# A helical minibinder on a Variovorax exonuclease

The binder covered a mixed surface on the 3'-5' exonuclease from Variovorax sp. PCZ-1. The target's N-terminal loop lay on one side and a charged stretch of helix on the other, with a largely nonpolar patch of helix and strand between them. Every structure and effect described here was predicted, and none rests on a binding measurement.

Target sequence: DFDGMREGSKPTLIYVDSHPDAVTRLIREIKAQNSGQNALPLSAMLVLCGDKIKNRKSVWERLRSSLGDQHVWWFKLSKHPPGGYEEDYLRMAYLDTATGLEAAVVFLIGMEDILLGHRPLNLTDDEWRAEQEEARRKLYMAMTRAGQHLVLISADKLPDGIAASFELYSV

Starting 82-residue minibinder: MSEEELFYNRVWLAYFIFKLLRPLLENEARRRKVMELILALFRGLEKEGEVRAEFEREAAEPEFTAESLERAIFRVGRELGR

A model of the two together, with the target as the first chain:
């Protein structure tokens, strides 16, 4: 809650009803950025997936189906973009493999376990703290990859303190 | 995105980062480490030096706390955003 701050500069938070809906919305947002008068190329975009996202294969397959096989490169899964380096392609990656990647717009999907984490019964206080520190550091690193705009898509409601830093949208 | 719009975007991200990392601000060394992570958000912007000066002023106080970081972010967003 920062009086006098410009609201229109906030990164974007989009709530959806489910993880499959998060992928649907992701595709829509990518296409919106890729079209119109101020369209960005796909190469100016990056999709970062949380390491524990359960529908990763679905994200990969749905992006390829929607954008074309040659236009989606899962960074580190293959050495080279499918259509060659001269093609316009969207990069996607896990948080763990995102080191060195940058883009004008970064989409974050599958971050709920980092942001909402439940402590497993088998962890000590120190072990839990270490896990939280590592997960939060990964998220920090992901956010610094966005040169112009960050979009977080979440199937779960985030704590008010975290959500307050974002311009909020819903389905 | 204009330099001004990007600056405010980074201030909002700094607040998010502060809230995200607040549970880890248990000692001065960690507070300084988080301060540097926040300052990194402003690298390459025109006001980078002024932003650093605001944070260093808070860090120079005898009672450098988590609230010191929050105050610095407030001041940066309110005072330097022109």
């Amino acid at each position: 809650d920062f009086d006098g701050m410009r609201e229109g500069s906030k990164p974007t938070l989009i709530y959806v009803d489910s993880h499959p809906d998060a992928v649907t919305r992701l595709i829509r947002e990518i296409k919106a950025q890729n079209s119109g008068q101020n369209a960005l190329p796909l190469s100016a975009m990056l999709v970062l997936c949380g390491d524990k996202i359960k529908n990763r294969k679905s994200v990969w397959e749905r992006l390829r189906s929607s954008l074309g096989d040659q236009h989606v490169w899962w960074f580190k899964l293959s050495k080279h973009p499918p259509g060659g380096y001269e093609e316009d392609y969207l990069r996607m990656a896990y948080l763990d493999t995102a080191t060195g990647l940058e883009a004008a717009v970064v989409f974050l999907i599958g971050m709920e376990d980092i942001l909402l984490g439940h402590r497993p019964l088998n962890l000590t206080d120190d072990e839990w703290r270490a896990e939280q520190e590592e997960a939060r550091r990964k998220l920090y690193m992901a956010m610094t990859r966005a040169g112009q705009h960050l979009v977080l898509i979440s199937a779960d409601k985030l704590p008010d303190g975290i959500a307050a830093s974002f311009e909020l949208y819903s389905v | 995105m204009s330099e001004e719009e990007l600056f405010y975007n980074r201030v909002w991200l700094a607040y998010f980062i502060f809230k995200l990392l607040r549970p880890l601000l248990e000692n001065e060394a960690r507070r300084r480490k988080v301060m540097e992570l926040i300052l990194a958000l402003f690298r390459g912007l025109e006001k980078e030096g002024e932003v650093r000066a605001e944070f260093e002023r808070e860090a120079a106080e005898p009672e450098f706390t988590a609230e010191s970081l929050e105050r610095a972010i407030f001041r940066v967003g309110r005072e330097l955003g022109r």

The binder's first helix supplied most of the interface, with help from its second and fourth. A script chose the replacements, and each trial was compared with the parent sequence, meaning the best design up to that point.

## The charged helix and the loop around target Gln148

Trial 1 combined R30H with L37E and was predicted to be neutral, so the parent sequence stayed. Binder Arg30 had formed a salt bridge with target Glu133, whereas histidine found no lasting partner. Binder Glu37 still lay against target Tyr140, but exchanged a backbone hydrogen bond there for a salt bridge to Arg137. The lost and gained ion pairs may have cancelled.

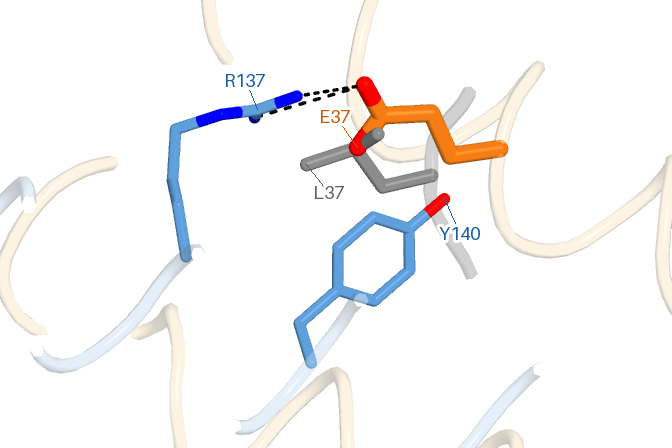
L37E beside target Arg137 and Tyr140, with the old side chain in gray, the new one in orange and target residues in blue. In every panel, a dashed line is a polar contact in that particular model; the discussion ignores those that don't recur across predictions.

In trial 2, N9F was predicted to improve binding and was carried forward. Binder Asn9 had hydrogen-bonded to the backbone of target Ser9. The phenyl ring kept in touch with that serine and reached across the target segment from Ala146 to Leu150. Burying this broad face probably outweighed the loss of hydrogen bonding, both here and between binder Arg10 and target Ala146.

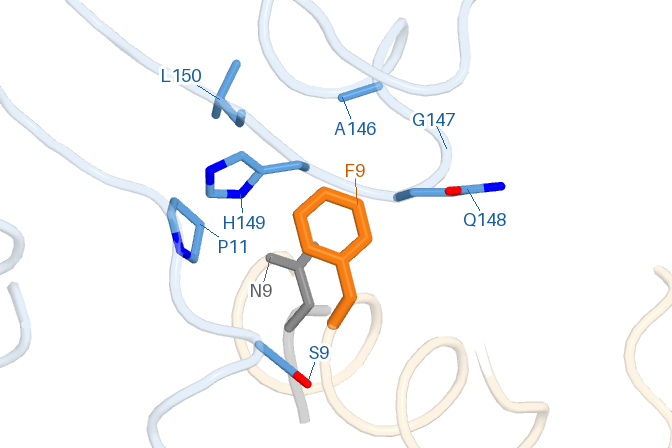
N9F with target Ser9, Pro11 and the segment from Ala146 to Leu150.

## The contact face of the first helix

Trial 3, W12E with L20I, gave a far poorer predicted binder and was discarded. Binder Trp12 had nestled among target Phe2, Met5, Lys10 and Pro11 while hydrogen-bonding to the Arg6 backbone. Binder Leu20 had met target Arg136, Leu139, Tyr140 and Ile162. The variant could not be placed reliably. A carboxylate seems a poor substitute for an enclosed indole, although the branching of isoleucine may also have mattered.

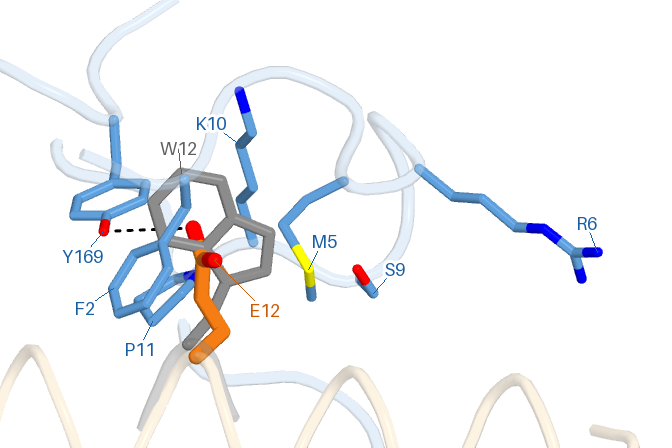
W12E amid target Phe2, Met5, Arg6, Lys10 and Pro11.

F9S and Y15I, in trial 4, were predicted to weaken binding greatly and were not kept. They removed the binder ring covering target Ala146 to Leu150 and the one resting on target Phe2, and no dependable complex emerged. Serine cannot span the surface that phenylalanine did, but this pair alone could not apportion the damage.

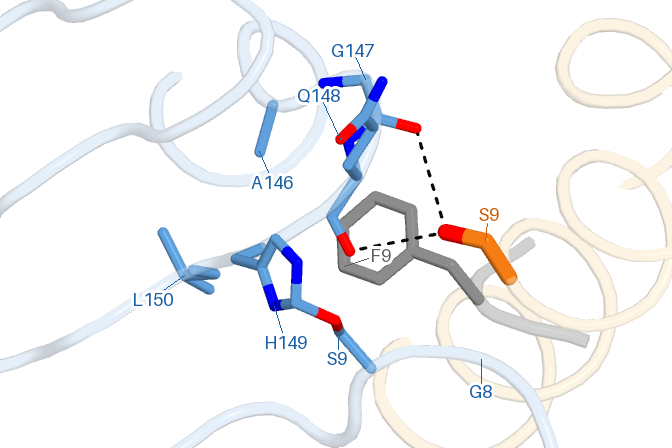
F9S facing target Gly8, Ser9 and Ala146 to Leu150.

Trial 5 introduced L13V and K19E, which together were predicted to be neutral and left the parent sequence unchanged. The shorter valine lost the contact of binder Leu13 with target Met143. Binder Lys19 had only grazed target Ser165, and glutamate settled against Gly161 instead. Either these contacts mattered little or the changes offset each other.

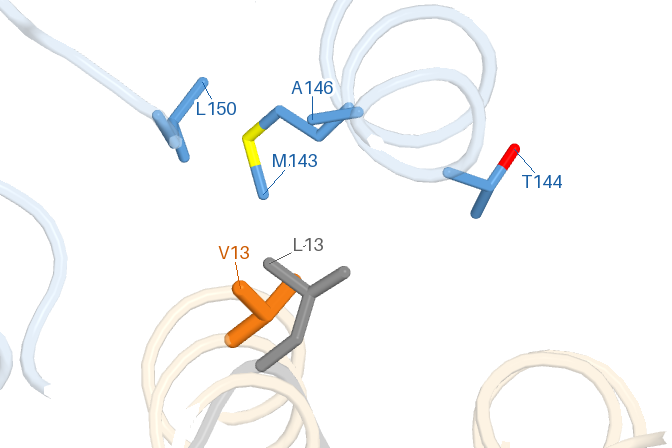
L13V near target Met143, Thr144, Ala146 and Leu150.

In trial 6, K19R with E26Q was predicted to be strongly deleterious and was dropped. Glutamine removed the charge that binder Glu26 had paired with target Arg129, while arginine put a bulkier group near target Ser165. Such peripheral contacts do not readily explain why the whole binding mode became uncertain.

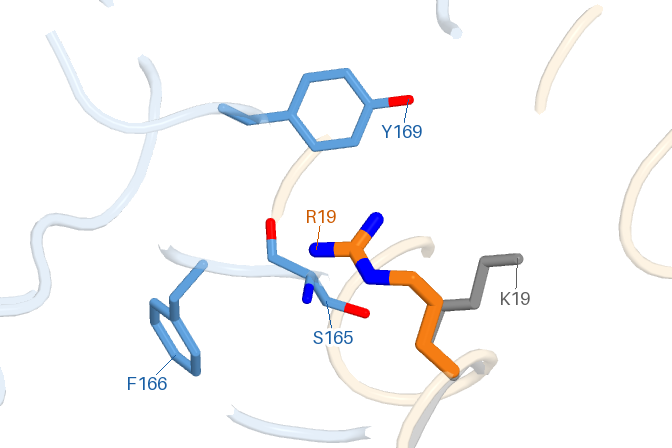
K19R laid onto the parent's pose, near target Ser165, Phe166 and Tyr169.

Trial 7 paired F16Q with F74L and was predicted to impair binding severely, so neither was retained. Binder Phe16 had sat centrally among target Lys10, Pro11, Met143, Ser165 and Phe166, and binder Phe74, on the fourth helix, had leaned on target Phe2. The variant had no well-defined position. A polar amide in the largely nonpolar centre was a plausible cause, though the loss of the outer ring could have contributed.

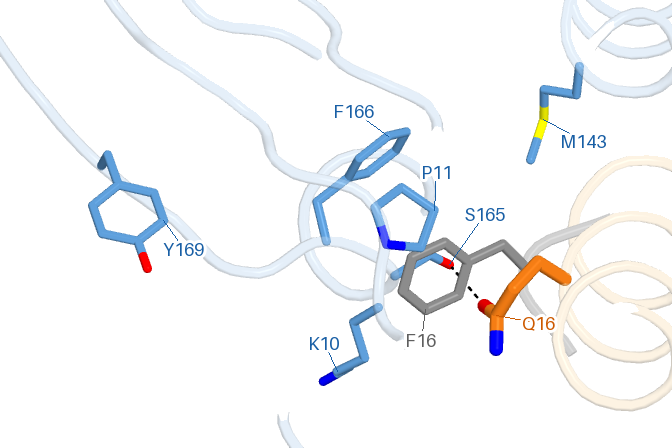
F16Q surrounded by target Lys10, Pro11, Met143, Ser165 and Phe166.

F9M alone, in trial 8, made a much poorer predicted binder, and binder Phe9 stayed. With methionine the complex was no longer modelled convincingly, suggesting that the target surface around Gln148 suited a flat, rigid ring better than a flexible hydrophobic chain. That cannot be the whole explanation, since the starting asparagine had supported a defined complex without a ring.

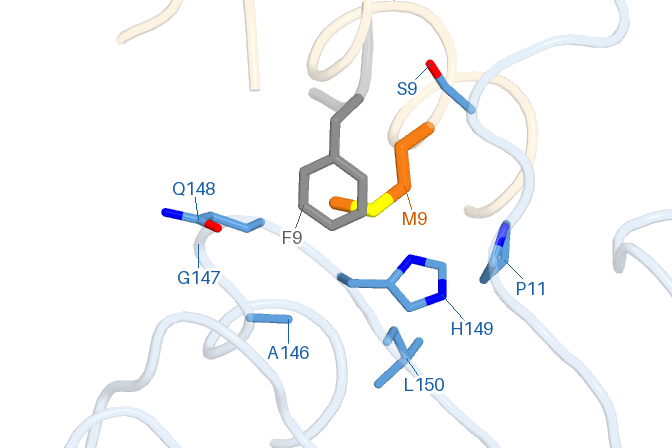
F9M opposite target Ser9, Pro11 and Ala146 to Leu150.

Trial 9, Y15F with L20F, was predicted to weaken binding sharply and was set aside. Binder position 15, next to target Phe2, lost only a hydroxyl, whereas position 20 gained a ring where leucine had fitted against target Leu139 and Ile162. A shape mismatch there seems plausible, but there was no trustworthy structure to confirm it.

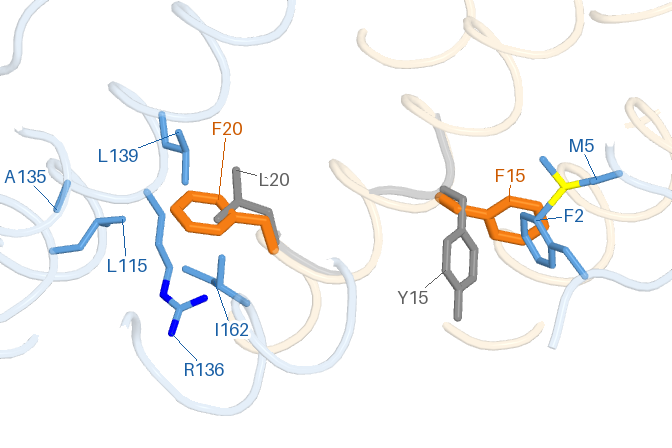
L20F and Y15F laid onto the parent's pose, with target Phe2, Met5, Arg136, Leu139 and Ile162.

In trial 10, F16S was predicted to be highly deleterious and was rejected. This replacement alone left the binder without a reliable placement. Serine presumably left unfilled the space between target Pro11, Met143 and Phe166, which marks binder Phe16 as a likely anchor.

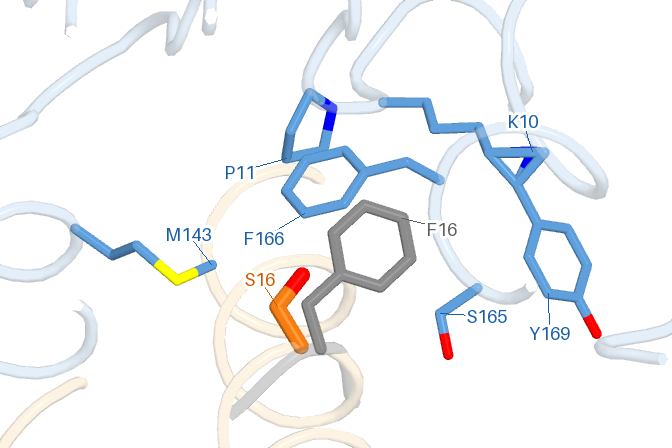
F16S superimposed on the parent's pose, among target Pro11, Met143, Ser165 and Phe166.

Trial 11 brought L6F and L20K, a pair predicted to impair binding greatly, and the parent sequence stood. Binder Leu6 had touched target Gln148, while Leu20 had occupied the nonpolar site next to target Arg136. The new contacts could not be assigned, but partly burying a lysine beside an arginine would probably be costly.

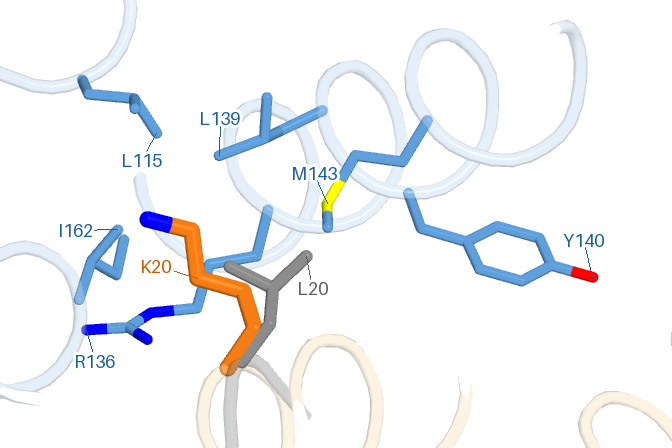
L20K overlaid on the parent's pose, with target Leu115, Arg136, Leu139, Tyr140 and Ile162.

W12S with R82A, in trial 12, was predicted to weaken binding and was not adopted. The variant's orientation was uncertain. Because binder Arg82, at the C terminus, had made no persistent target contact, the likelier cause was removal of the indole from the target's N-terminal loop.

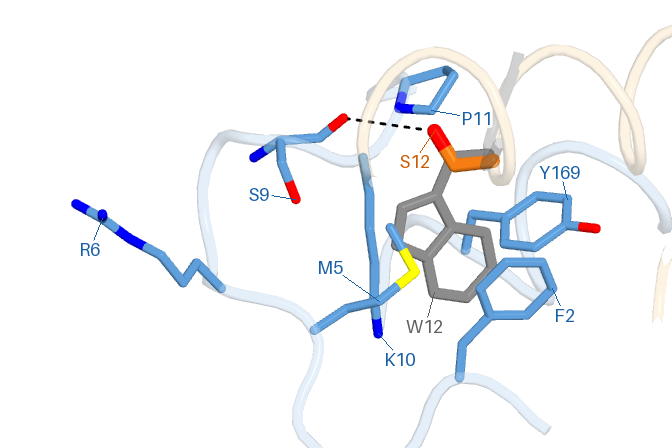
W12S beside target Phe2, Met5, Arg6, Lys10 and Pro11.

## Around target Arg137 and Tyr140

Trial 13 combined Y15I with L21F and was predicted to strengthen binding greatly, becoming the parent sequence. Binder Leu21 had only skimmed target Arg136 and Tyr140, whereas phenylalanine lay against Arg136 and Arg137. Binder Ile15 gave up the tyrosine's contact with target Phe2 and just brushed Met5. Arginines offer good surfaces for aromatic rings, so the new ring was the likelier source of the gain, though it was not tested alone. The acceptance of Y15I here also pointed to F9S as the main problem in trial 4.

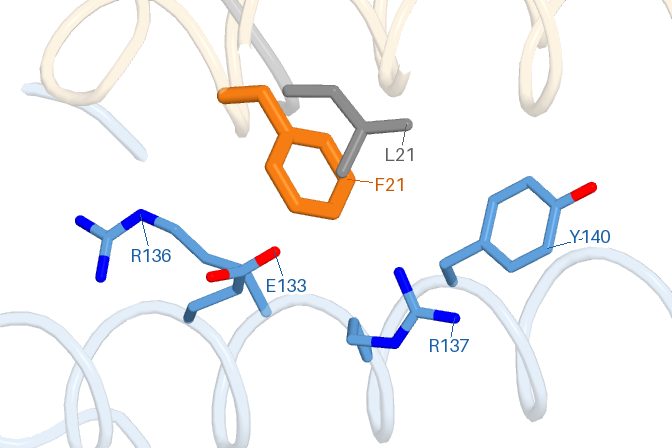
L21F alongside target Glu133, Arg136, Arg137 and Tyr140.

In trial 14, L37K and R78D produced a far poorer predicted binder and were discarded. Binder Lys37 still touched target Tyr140 but lacked the backbone hydrogen bond, and Asp78 made only glancing contact with target Phe2, where arginine had made none that lasted. The salt bridge from binder Glu26 to target Arg129 also disappeared. Repulsion between lysine and target Arg137 would fit the earlier tolerance of glutamate at position 37, although R78D was not excluded.

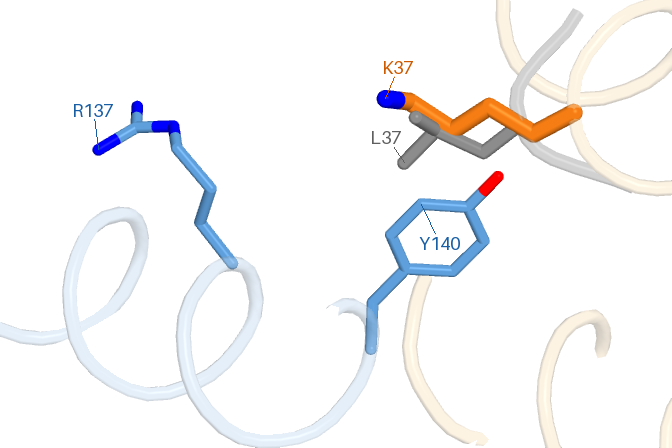
L37K next to target Arg137 and Tyr140.

L41F, in trial 15, was predicted to be strongly deleterious, so leucine stayed. On the binder's second helix, Leu41 had scarcely reached target Tyr140 and Thr144, while phenylalanine pressed against both and against Met143. The added contacts do not explain the result, though the ring may have crowded the interface.

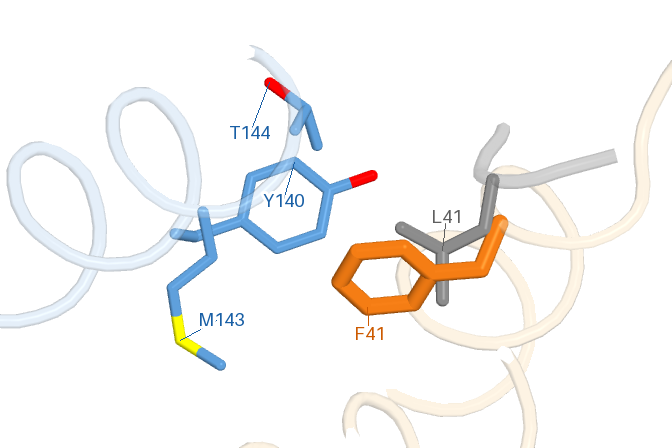
L41F with target Tyr140, Met143 and Thr144.

## From the target's C-terminal segment to Arg136

Trial 16, K19H with E61R, was predicted to be beneficial, and both were carried forward. Binder His19 kept the lysine's contact with target Ser165 and added Leu168, whereas position 61 had no stable target partner before or after. Elsewhere, binder Ile15 reached target Tyr169 and binder Lys33 formed a salt bridge with target Glu133. A compact ring may have suited this edge, but an indirect effect of the charge reversal remained possible.

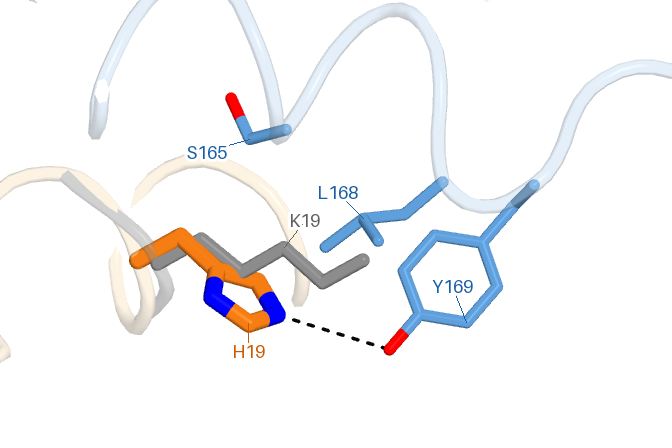
K19H near target Ser165, Leu168 and Tyr169.

F16Y and L20W, in trial 17, were predicted to impair binding severely and were dropped. Both enlarged closely surrounded binder side chains, one by target Met143 and Phe166 and the other by Leu139 and Ile162. No credible arrangement resulted, perhaps because of a buried hydroxyl, an oversized indole or both.

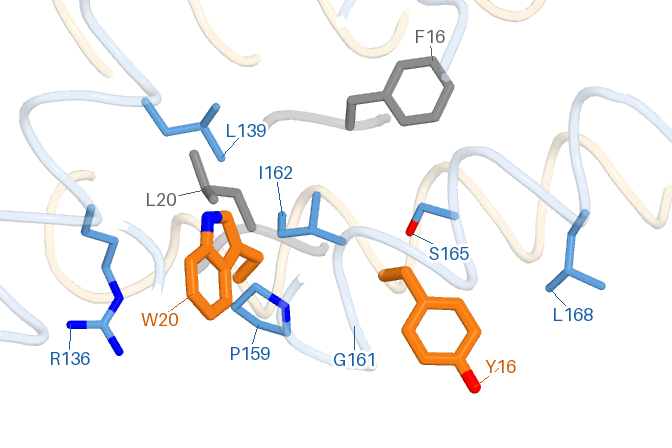
L20W and F16Y with target Arg136, Leu139, Ile162, Ser165 and Leu168.

Trial 18 joined I17A with L24E and gave a better predicted binder, which became the parent sequence. Binder Leu24, in a loop, had rested on target Gln132 and Glu133. Glutamate formed salt bridges with target Arg136 and Arg137, despite the like charge of Glu133 nearby. The binder also shifted: Ala17 met target Met143 where isoleucine had met Tyr140, and binder Trp12 gained contact with target Phe2 and Ser165. Charge pairing and the room made by alanine may both have helped.

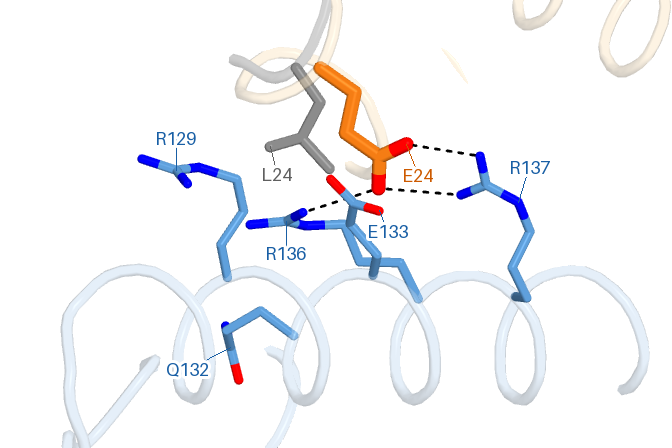
L24E among target Arg129, Gln132, Glu133, Arg136 and Arg137.

## The interface as a whole

The best design came from trial 18 and carried N9F, Y15I, I17A, K19H, L21F, L24E and E61R. It was a far better predicted binder than the starting design, with a confidently modelled interface.

Final sequence: MSEEELFYFRVWLAIFAFHLFRPELENEARRRKVMELILALFRGLEKEGEVRAEFEREAARPEFTAESLERAIFRVGRELGR

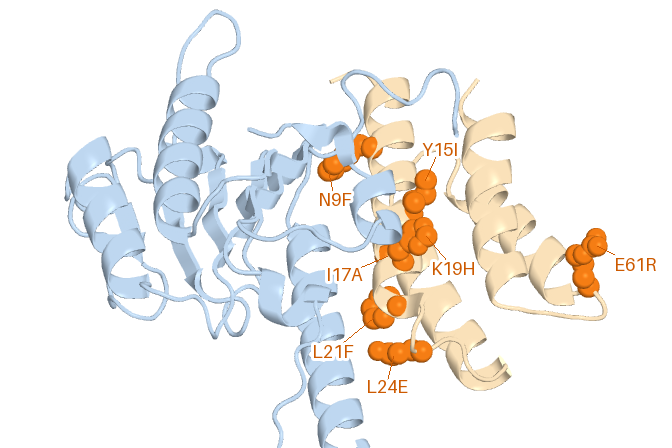
The final complex, with the target in pale blue, the binder in pale orange and side chains that differ from the start as orange spheres.

The predictions favored a ridge of large nonpolar side chains along the binder's first helix: Phe9 against target Ala146 to Leu150, Trp12 in the target's N-terminal loop, Phe16 by target Met143 and Phe166, and Leu20 by target Leu139. The evidence was firmest for the two phenylalanines, which were tested individually. Every replacement of binder Trp12 or Leu20 fared poorly, but always alongside another change.

Around that ridge, paired replacements favored an aromatic ring at binder position 21 and a carboxylate at 24, both facing target Arg136 and Arg137, along with a small residue at 17 and histidine at 19. Binder positions 13 and 15 could accept smaller aliphatic side chains. The predictions argued against losing the rings at binder positions 9, 12 and 16, adding polarity at 16, altering the shape or charge of 20, placing a positive charge at 37, and adding bulk at 41.